Substitutions in a minibinder against a Helicobacter BspA family protein

A tryptophan near the end of the target chain was the most distinctive residue of the site, offering a broad aromatic face on a surface made largely of loops. The target was a BspA family leucine-rich repeat surface protein from Helicobacter, possibly one domain of it, and the binder was a helical protein of 86 residues. All structures and outcomes here were computed rather than measured, so real binding may differ.

Target sequence: MKVTKKHIPKSNEELKALLEDTSMHLGGIDISAITDLSQVFAGSTRENFEGLETWDVSHVINMYGIFANATCLNHDISNWDVSRVEDMSDMFAGCDNLTAYPRWYRAWG

Starting binder: SRRLRLRRALQRRYQPRVGRLLKVYYKYLKDAENEGGREFERLYAEFRAVRKEVYEDPEDEELVEEAEEILRRMEEVTDEAERANQ

Here is the predicted structure of the unmutated complex.
């Protein structure tokens, strides 16, 4: 499935600002310029994570706390290529609705 | 291995507590720009550094105790924040 990428944030801060709109479909975001996804959904009240699975994260280095306290998250991202990620600590801390961790998740970092 | 089992046990102790701490932080402390929020952020950065060392050497009882003490201090900060906002 292909969704037209309308937004190309250039930094962690631009992406956080963009994600303040919790109704925006995530498939419209091109994260190819971003190696630091730390805390971008931290504390988010977003209920709909459709399109998140389409993010190409193969260049991402930092996922520290990306979904920390995103209490409504329950979305399958097992297809993500996290081979370059160096820090995934606390990425699901406080995710009360998450039913299973992705198979690639390393709780200790 | 025993090392892996200890890490998993510690992660099970830490993760729910960190989750509860972060709920209070995001609700009452993150945007308040006050001493409690700054204290929490400093303690959390320290906790993450020590916890990383704990996971590399979970049999080191002094490191485990150090991580636990920092975690309790964060709980004191969030308990105070919750009381202040009742």
């Amino acid at each position: 499935m292909k969704v037209t990428k309308k937004h190309i944030p250039k930094s962690n801060e631009e992406l956080k600002a963009l994600l303040e709109d919790t109704s925006m479909h995530l498939g419209g975001i091109d994260i190819s310029a971003i190696t630091d996804l730390s805390q971008v959904f931290a504390g988010s009240t977003r209920e709909n994570f459709e399109g998140l699975e389409t993010w190409d994260v193969s260049h991402v280095i930092n996922m520290y706390g990306i979904f920390a306290n995103a209490t409504c998250l329950n979305h399958d991202i097992s297809n993500w290529d996290v081979s370059r990620v160096e820090d995934m600590s606390d990425m699901f801390a406080g995710c009360d609705n998450l039913t299973a961790y992705p198979r690639w998740y390393r709780a200790w970092g | 291995s025993r090392r892996l089992r200890l890490r998993r046990a510690l992660q099970r102790r830490y993760q729910p507590r960190v989750g509860r701490l972060l709920k209070v932080y995001y609700k009452y402390l993150k945007d308040a720009e006050n001493e409690g929020g700054r204290e929490f952020e400093r303690l959390y950065a320290e906790f993450r550094a020590v916890r990383k060392e704990v996971y590399e050497d979970p049999e080191d009882e002094e490191l485990v105790e150090e991580a636990e003490e920092i975690l309790r201090r964060m709980e004191e900060v969030t308990d105070e924040a919750e009381r202040a906002n009742q």

At the start, binder L4, R7 and Y55 lay against that tryptophan, W108. In the binder's second helix, Y44 and R48 rested on target Y64, while Y44 and R51 engaged target D90. Each design was made from the best one so far, the working design, and compared with it.

1. G19E, in the first helix, ranked higher. The glycine had only grazed target N69, A93 and G94, whereas the glutamate made a backbone hydrogen bond to N69 and settled against the other two. Binder R51 gained a hydrogen bond to target S89, while binder Q11 and Q15 let go of target A107 and Y101. Glutamate probably supplied missing surface and steadied the helix. This became the working design.

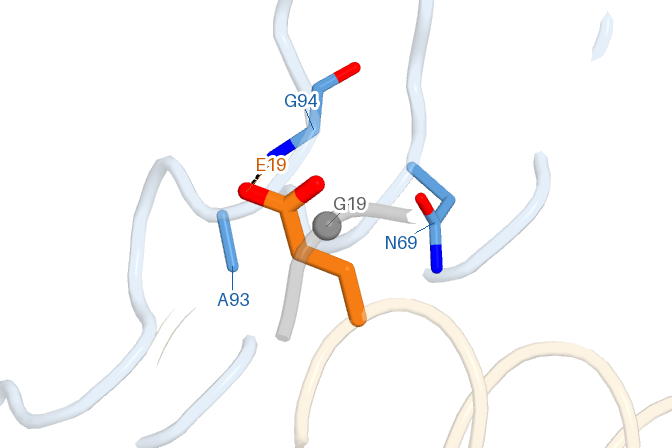
G19E beside target N69, A93 and G94, with the old side chain in gray, the new one in orange and target residues in blue. Only one of the repeated predictions is pictured each time, with dashes for its possible hydrogen bonds; the text follows the consensus of the predictions, so the two can differ.

2. Y14F with E19G underperformed in silico. Binder position 14 had no lasting target contact with either ring. The glycine gave up the bond to target N69 and most of the packing against A93 and G94. Several starting contacts returned, including a salt bridge from binder K23 to target D96, but apparently did not compensate.

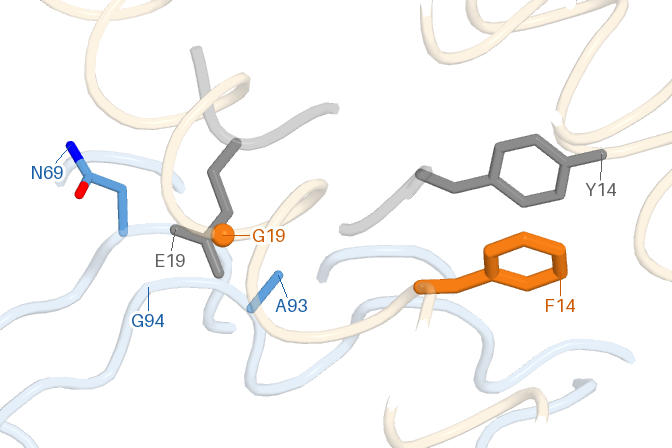
E19G and Y14F, with target N69, A93 and G94.

3. R48L, in the second helix, had a large negative predicted effect. The arginine had lain against target Y64 and formed a salt bridge with target D87, and the variant could not be placed reliably. Leucine offers hydrocarbon but neither the charge nor the reach, which probably mattered beside this acidic patch.

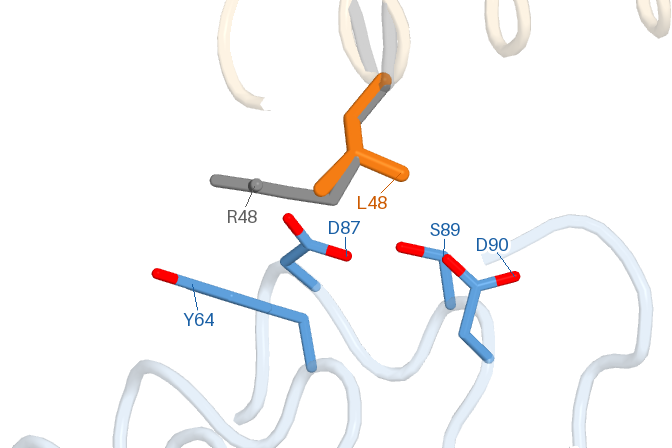
R48L laid onto the earlier design's pose, near target Y64, D87, S89 and D90.

4. V18Y ranked far lower. The valine, in the first helix, had only brushed target D90, yet tyrosine left the binding mode uncertain. So light a contact did not explain the result, although a large ring may have crowded the binder side chains that met D90.

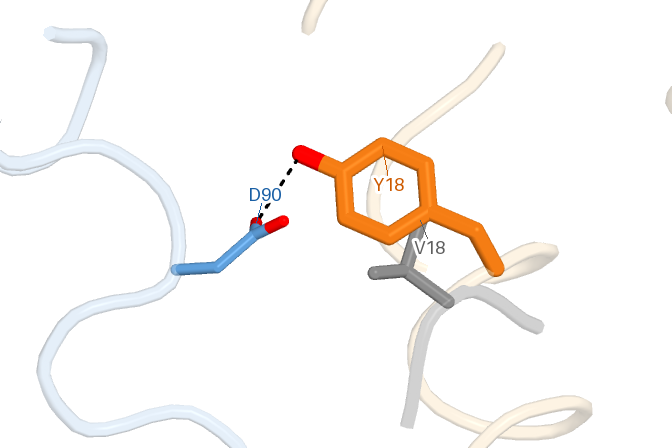
V18Y beside target D90.

5. With Y55Q, the modelled interaction got weaker. Glutamine still lay against target W108, and new contacts appeared from binder L22 to target D90 and from binder R51 to W108. The nature of the packing seemed to matter more, since a flexible amide is probably a poorer partner for an indole than a flat aromatic ring.

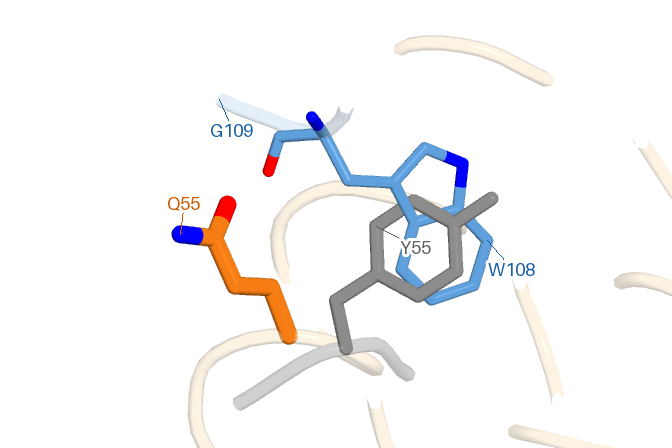
Y55Q with target W108 and G109.

6. R7L with V18R underperformed by a wide margin in silico. Binder R7 and V18 had made only glancing contacts, with target W108 and D90 respectively, and no dependable complex emerged after the change. An arginine near an aspartate might have promised a salt bridge, but there may have been no room for it. The contribution of R7L was not isolated.

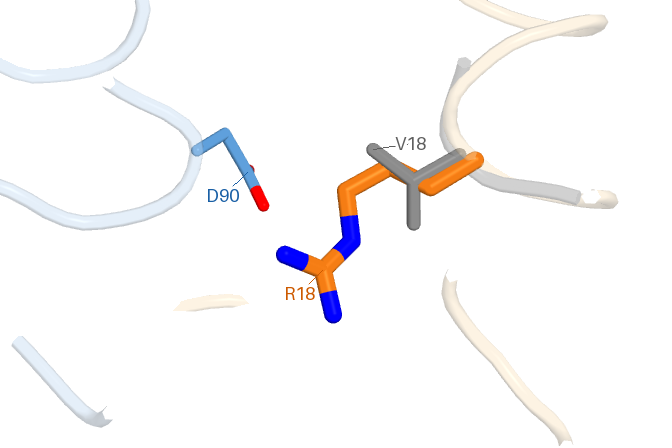
V18R overlaid on the earlier design's pose, beside target D90.

7. R7K with L22V ranked about level. The lysine rested against target W108, and the valine met target A93 where leucine had skimmed Q39, A68 and N69. Binder Q11, Q15 and K23 gained contacts, while binder Y26, Y44 and R51 lost theirs with target Q39, Y64 and S89 respectively. Gains and losses seemed to cancel, and neither substitution was kept.

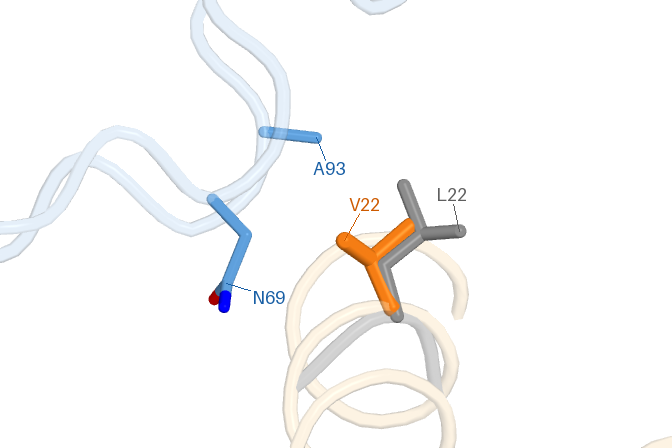
L22V near target N69 and A93, with the old binder laid onto the new pose.

8. For R51K with Y55I, the predicted effect was strongly negative. Binder R51 had bonded to target S89 and D90, but lysine turned to target W108 and the backbone of A107. Isoleucine stayed against W108 and reached target G109. The whole binder shifted, bringing its R8 close to the like charge of target R106. Lysine perhaps could not reproduce arginine's forked hydrogen bonding, though losing the ring at 55 may also have hurt.

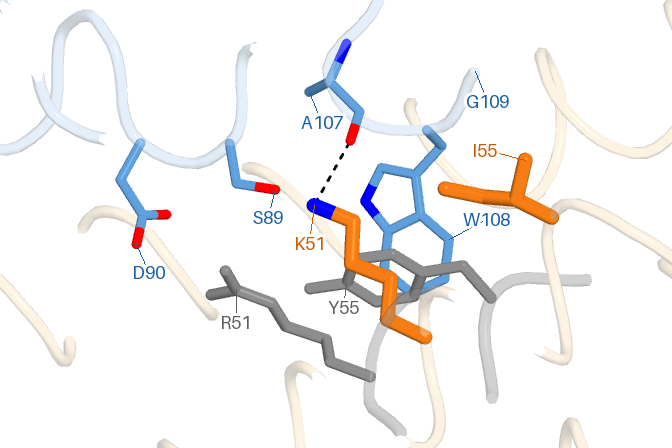
R51K and Y55I among target S89, D90, A107, W108 and G109.

9. E19G with G36A ranked lower. Binder position 36 stayed clear of the target, while glycine at 19 again lost the bond to target N69 and loosened against A93 and G94. The salt bridge from binder K23 to target D96 returned without rescuing the design. The resemblance to design 2 pointed to their shared glycine.

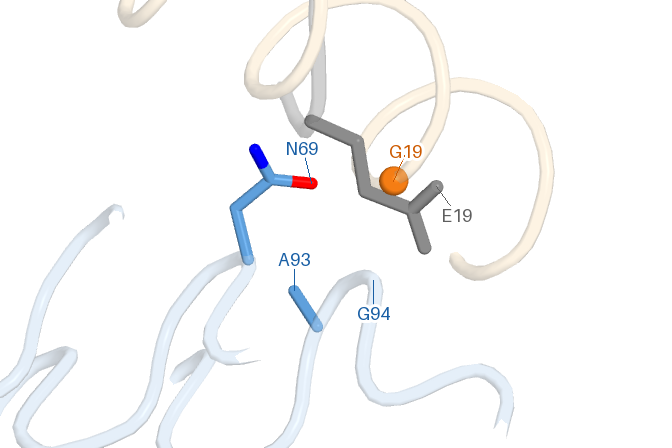
E19G beside target N69, A93 and G94.

10. V18A made the modelled interaction much weaker. The binder no longer had a well-defined placement, which valine's faint contact with target D90 could hardly explain. Since both a smaller and a larger side chain had fared badly on their own, valine plausibly fitted a space that held the binder's helices in position.

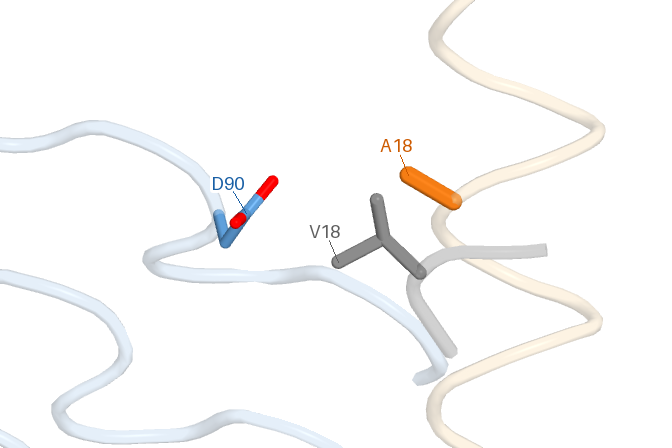
V18A next to target D90.

11. Y25N with D31P outperformed the working design in silico. Binder position 25 lost a marginal contact with target Q39, and loop position 31 had no steady contact either way. Binder Y26 traded its hydrogen bond to Q39 for packing against target G43. These small changes did not clearly explain the gain, though proline may have stiffened the loop. Both substitutions were carried forward, their shares unresolved.

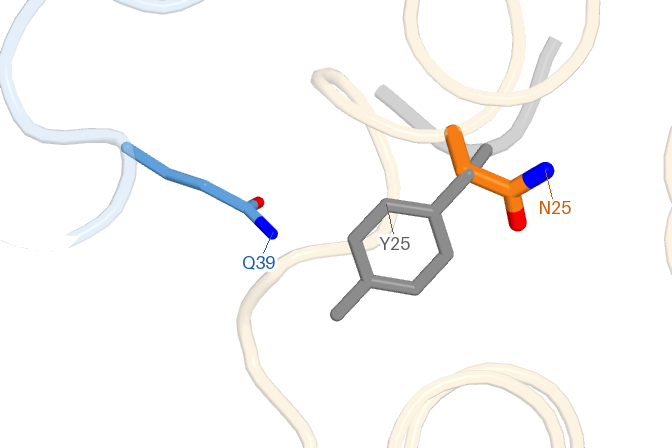
Y25N near target Q39.

12. Y26L with E41D had a roughly neutral predicted effect. Leucine kept the tyrosine's contact with target A42 but not G43, and the shorter aspartate withdrew from a light touch on target Q39 and Y64. Nonpolar cover over A42 may have been enough at position 26. The working design stayed as it was.

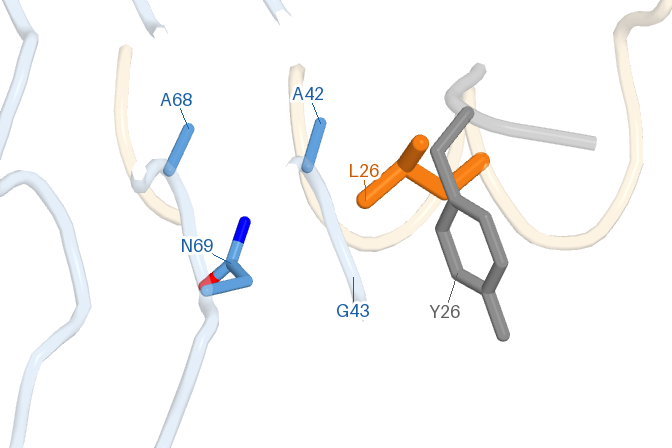
Y26L with target A42, G43, A68 and N69.

13. R7Y with Y44W ranked much lower. Binder R7 had leaned on target W108, and binder Y44 had combined packing against target Y64 with a hydrogen bond to D90. The variant found no convincing placement. Tryptophan is bulkier and lacks the hydroxyl, a plausible cause, but R7Y could not be excluded.

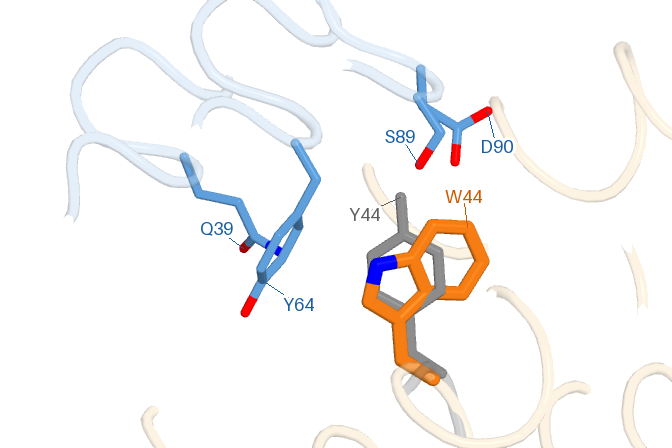
Y44W laid onto the earlier design's pose, with target Q39, Y64, S89 and D90.

14. With E33G and V64I, the modelled interaction got stronger. Neither binder position, 33 in a loop or 64 in the third helix, held a target contact before or after, so the interface offered no explanation. Glycine may have eased the turn, or isoleucine may have filled the core better. Both entered the working design.

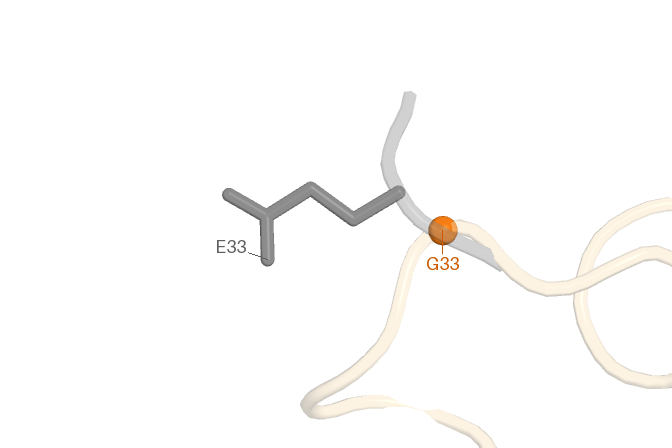
E33G, with no target residue close enough to be drawn.

15. R48Q with R51Q underperformed severely in silico. The arginines had formed salt bridges with target D87 and D90 respectively, and without them the complex was poorly defined. Glutamine can donate hydrogen bonds but is shorter and neutral, which suggested that polarity alone was insufficient here.

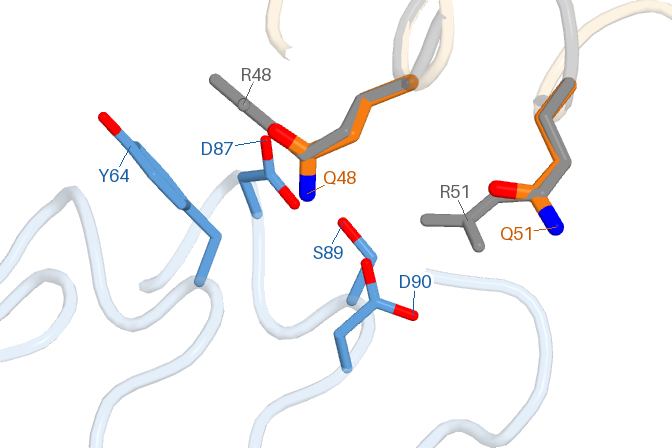
R48Q and R51Q overlaid on the earlier design's pose, near target Y64, D87, S89 and D90.

16. The predicted effect of R48D with Y55W was large and negative. Binder R48 had engaged target Y64 and D87, and binder Y55 had met target W108, but the variant had no trustworthy pose. Aspartate would probably repel D87, and every replacement of R48 had removed its positive charge and length. The larger ring at 55 may have added to the damage.

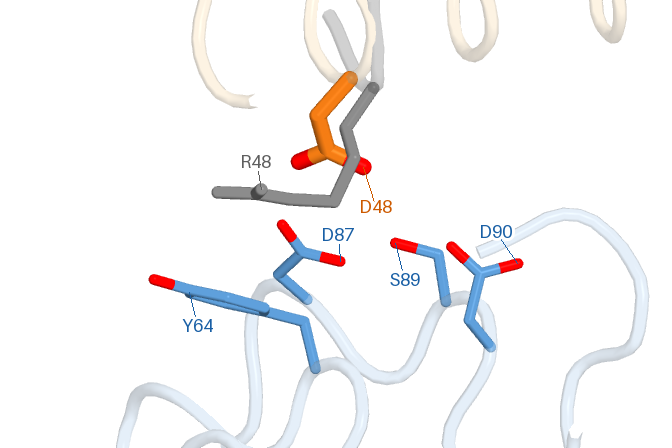
R48D laid onto the earlier design's pose, beside target Y64, D87, S89 and D90.

17. E19G on its own ranked lower. The backbone bond to target N69 and the packing against A93 and G94 gave way to a slight touch on N69. This isolated the substitution shared by designs 2 and 9, and supported the inference that this spot suited a side chain with some bulk and a preference for helices.

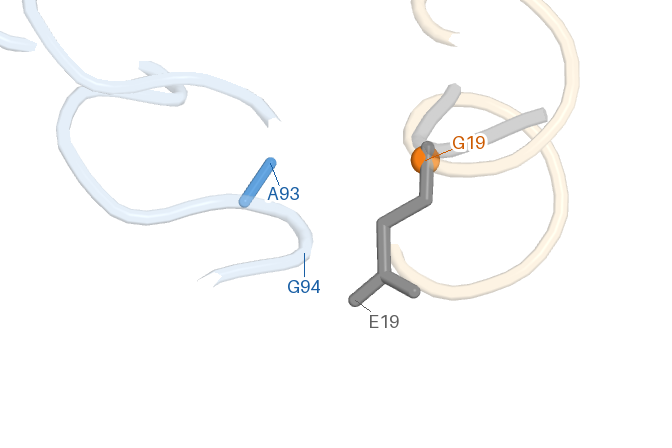
E19G with target A93 and G94.

18. E41L with Y55W left the modelled interaction far weaker. Binder E41 had only skirted target Q39 and Y64, while binder Y55 had sat against target W108, and the variant's position was uncertain. Both designs containing Y55W had fared very poorly, suggesting an oversized ring, but that substitution was never tested alone.

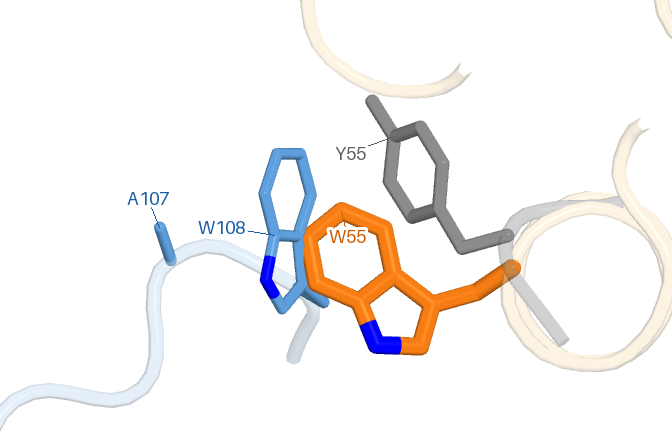
Y55W overlaid on the earlier design's pose, near target A107 and W108.

The best overall was design 14, which carried G19E, Y25N, D31P, E33G and V64I. It ranked far higher than the start, and its interface was predicted with confidence.

Final binder: SRRLRLRRALQRRYQPRVERLLKVNYKYLKPAGNEGGREFERLYAEFRAVRKEVYEDPEDEELIEEAEEILRRMEEVTDEAERANQ

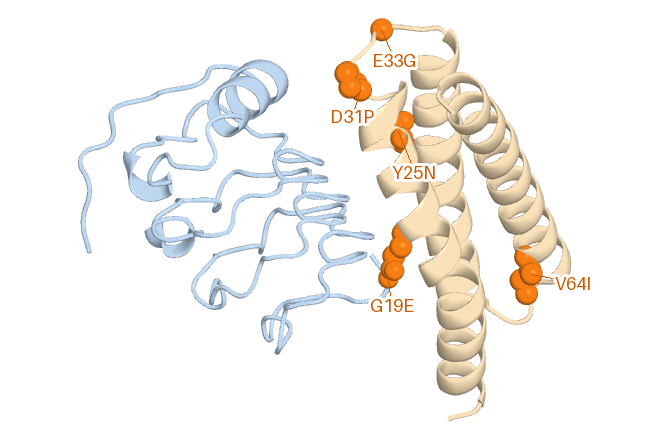
The whole final complex, with the target in pale blue, the binder in pale orange and side chains that differ from the start as orange spheres.

The predictions favored a binder that met target D87 and D90 with long, positive side chains, R48 and R51, alongside Y44 spanning target Y64 and D90. Around target W108 they favored tyrosine at binder position 55, accompanied by L4, R7 and Q11. In the first helix, glutamate was preferred to glycine at 19, facing target N69, A93 and G94, and valine was preferred at 18 despite its minimal contact. Binder Y26 covered target A42 and G43, though leucine was tolerated in a paired substitution.

The changes to avoid, on these predictions, were replacing R48, resizing V18, restoring glycine at 19 and putting glutamine at 55. Replacing R51 or introducing tryptophan at 44 or 55 also looked unfavorable, but only on evidence from pairs. Some predicted gains came from positions with little or no target contact, so the binder's loops and internal packing also deserved attention.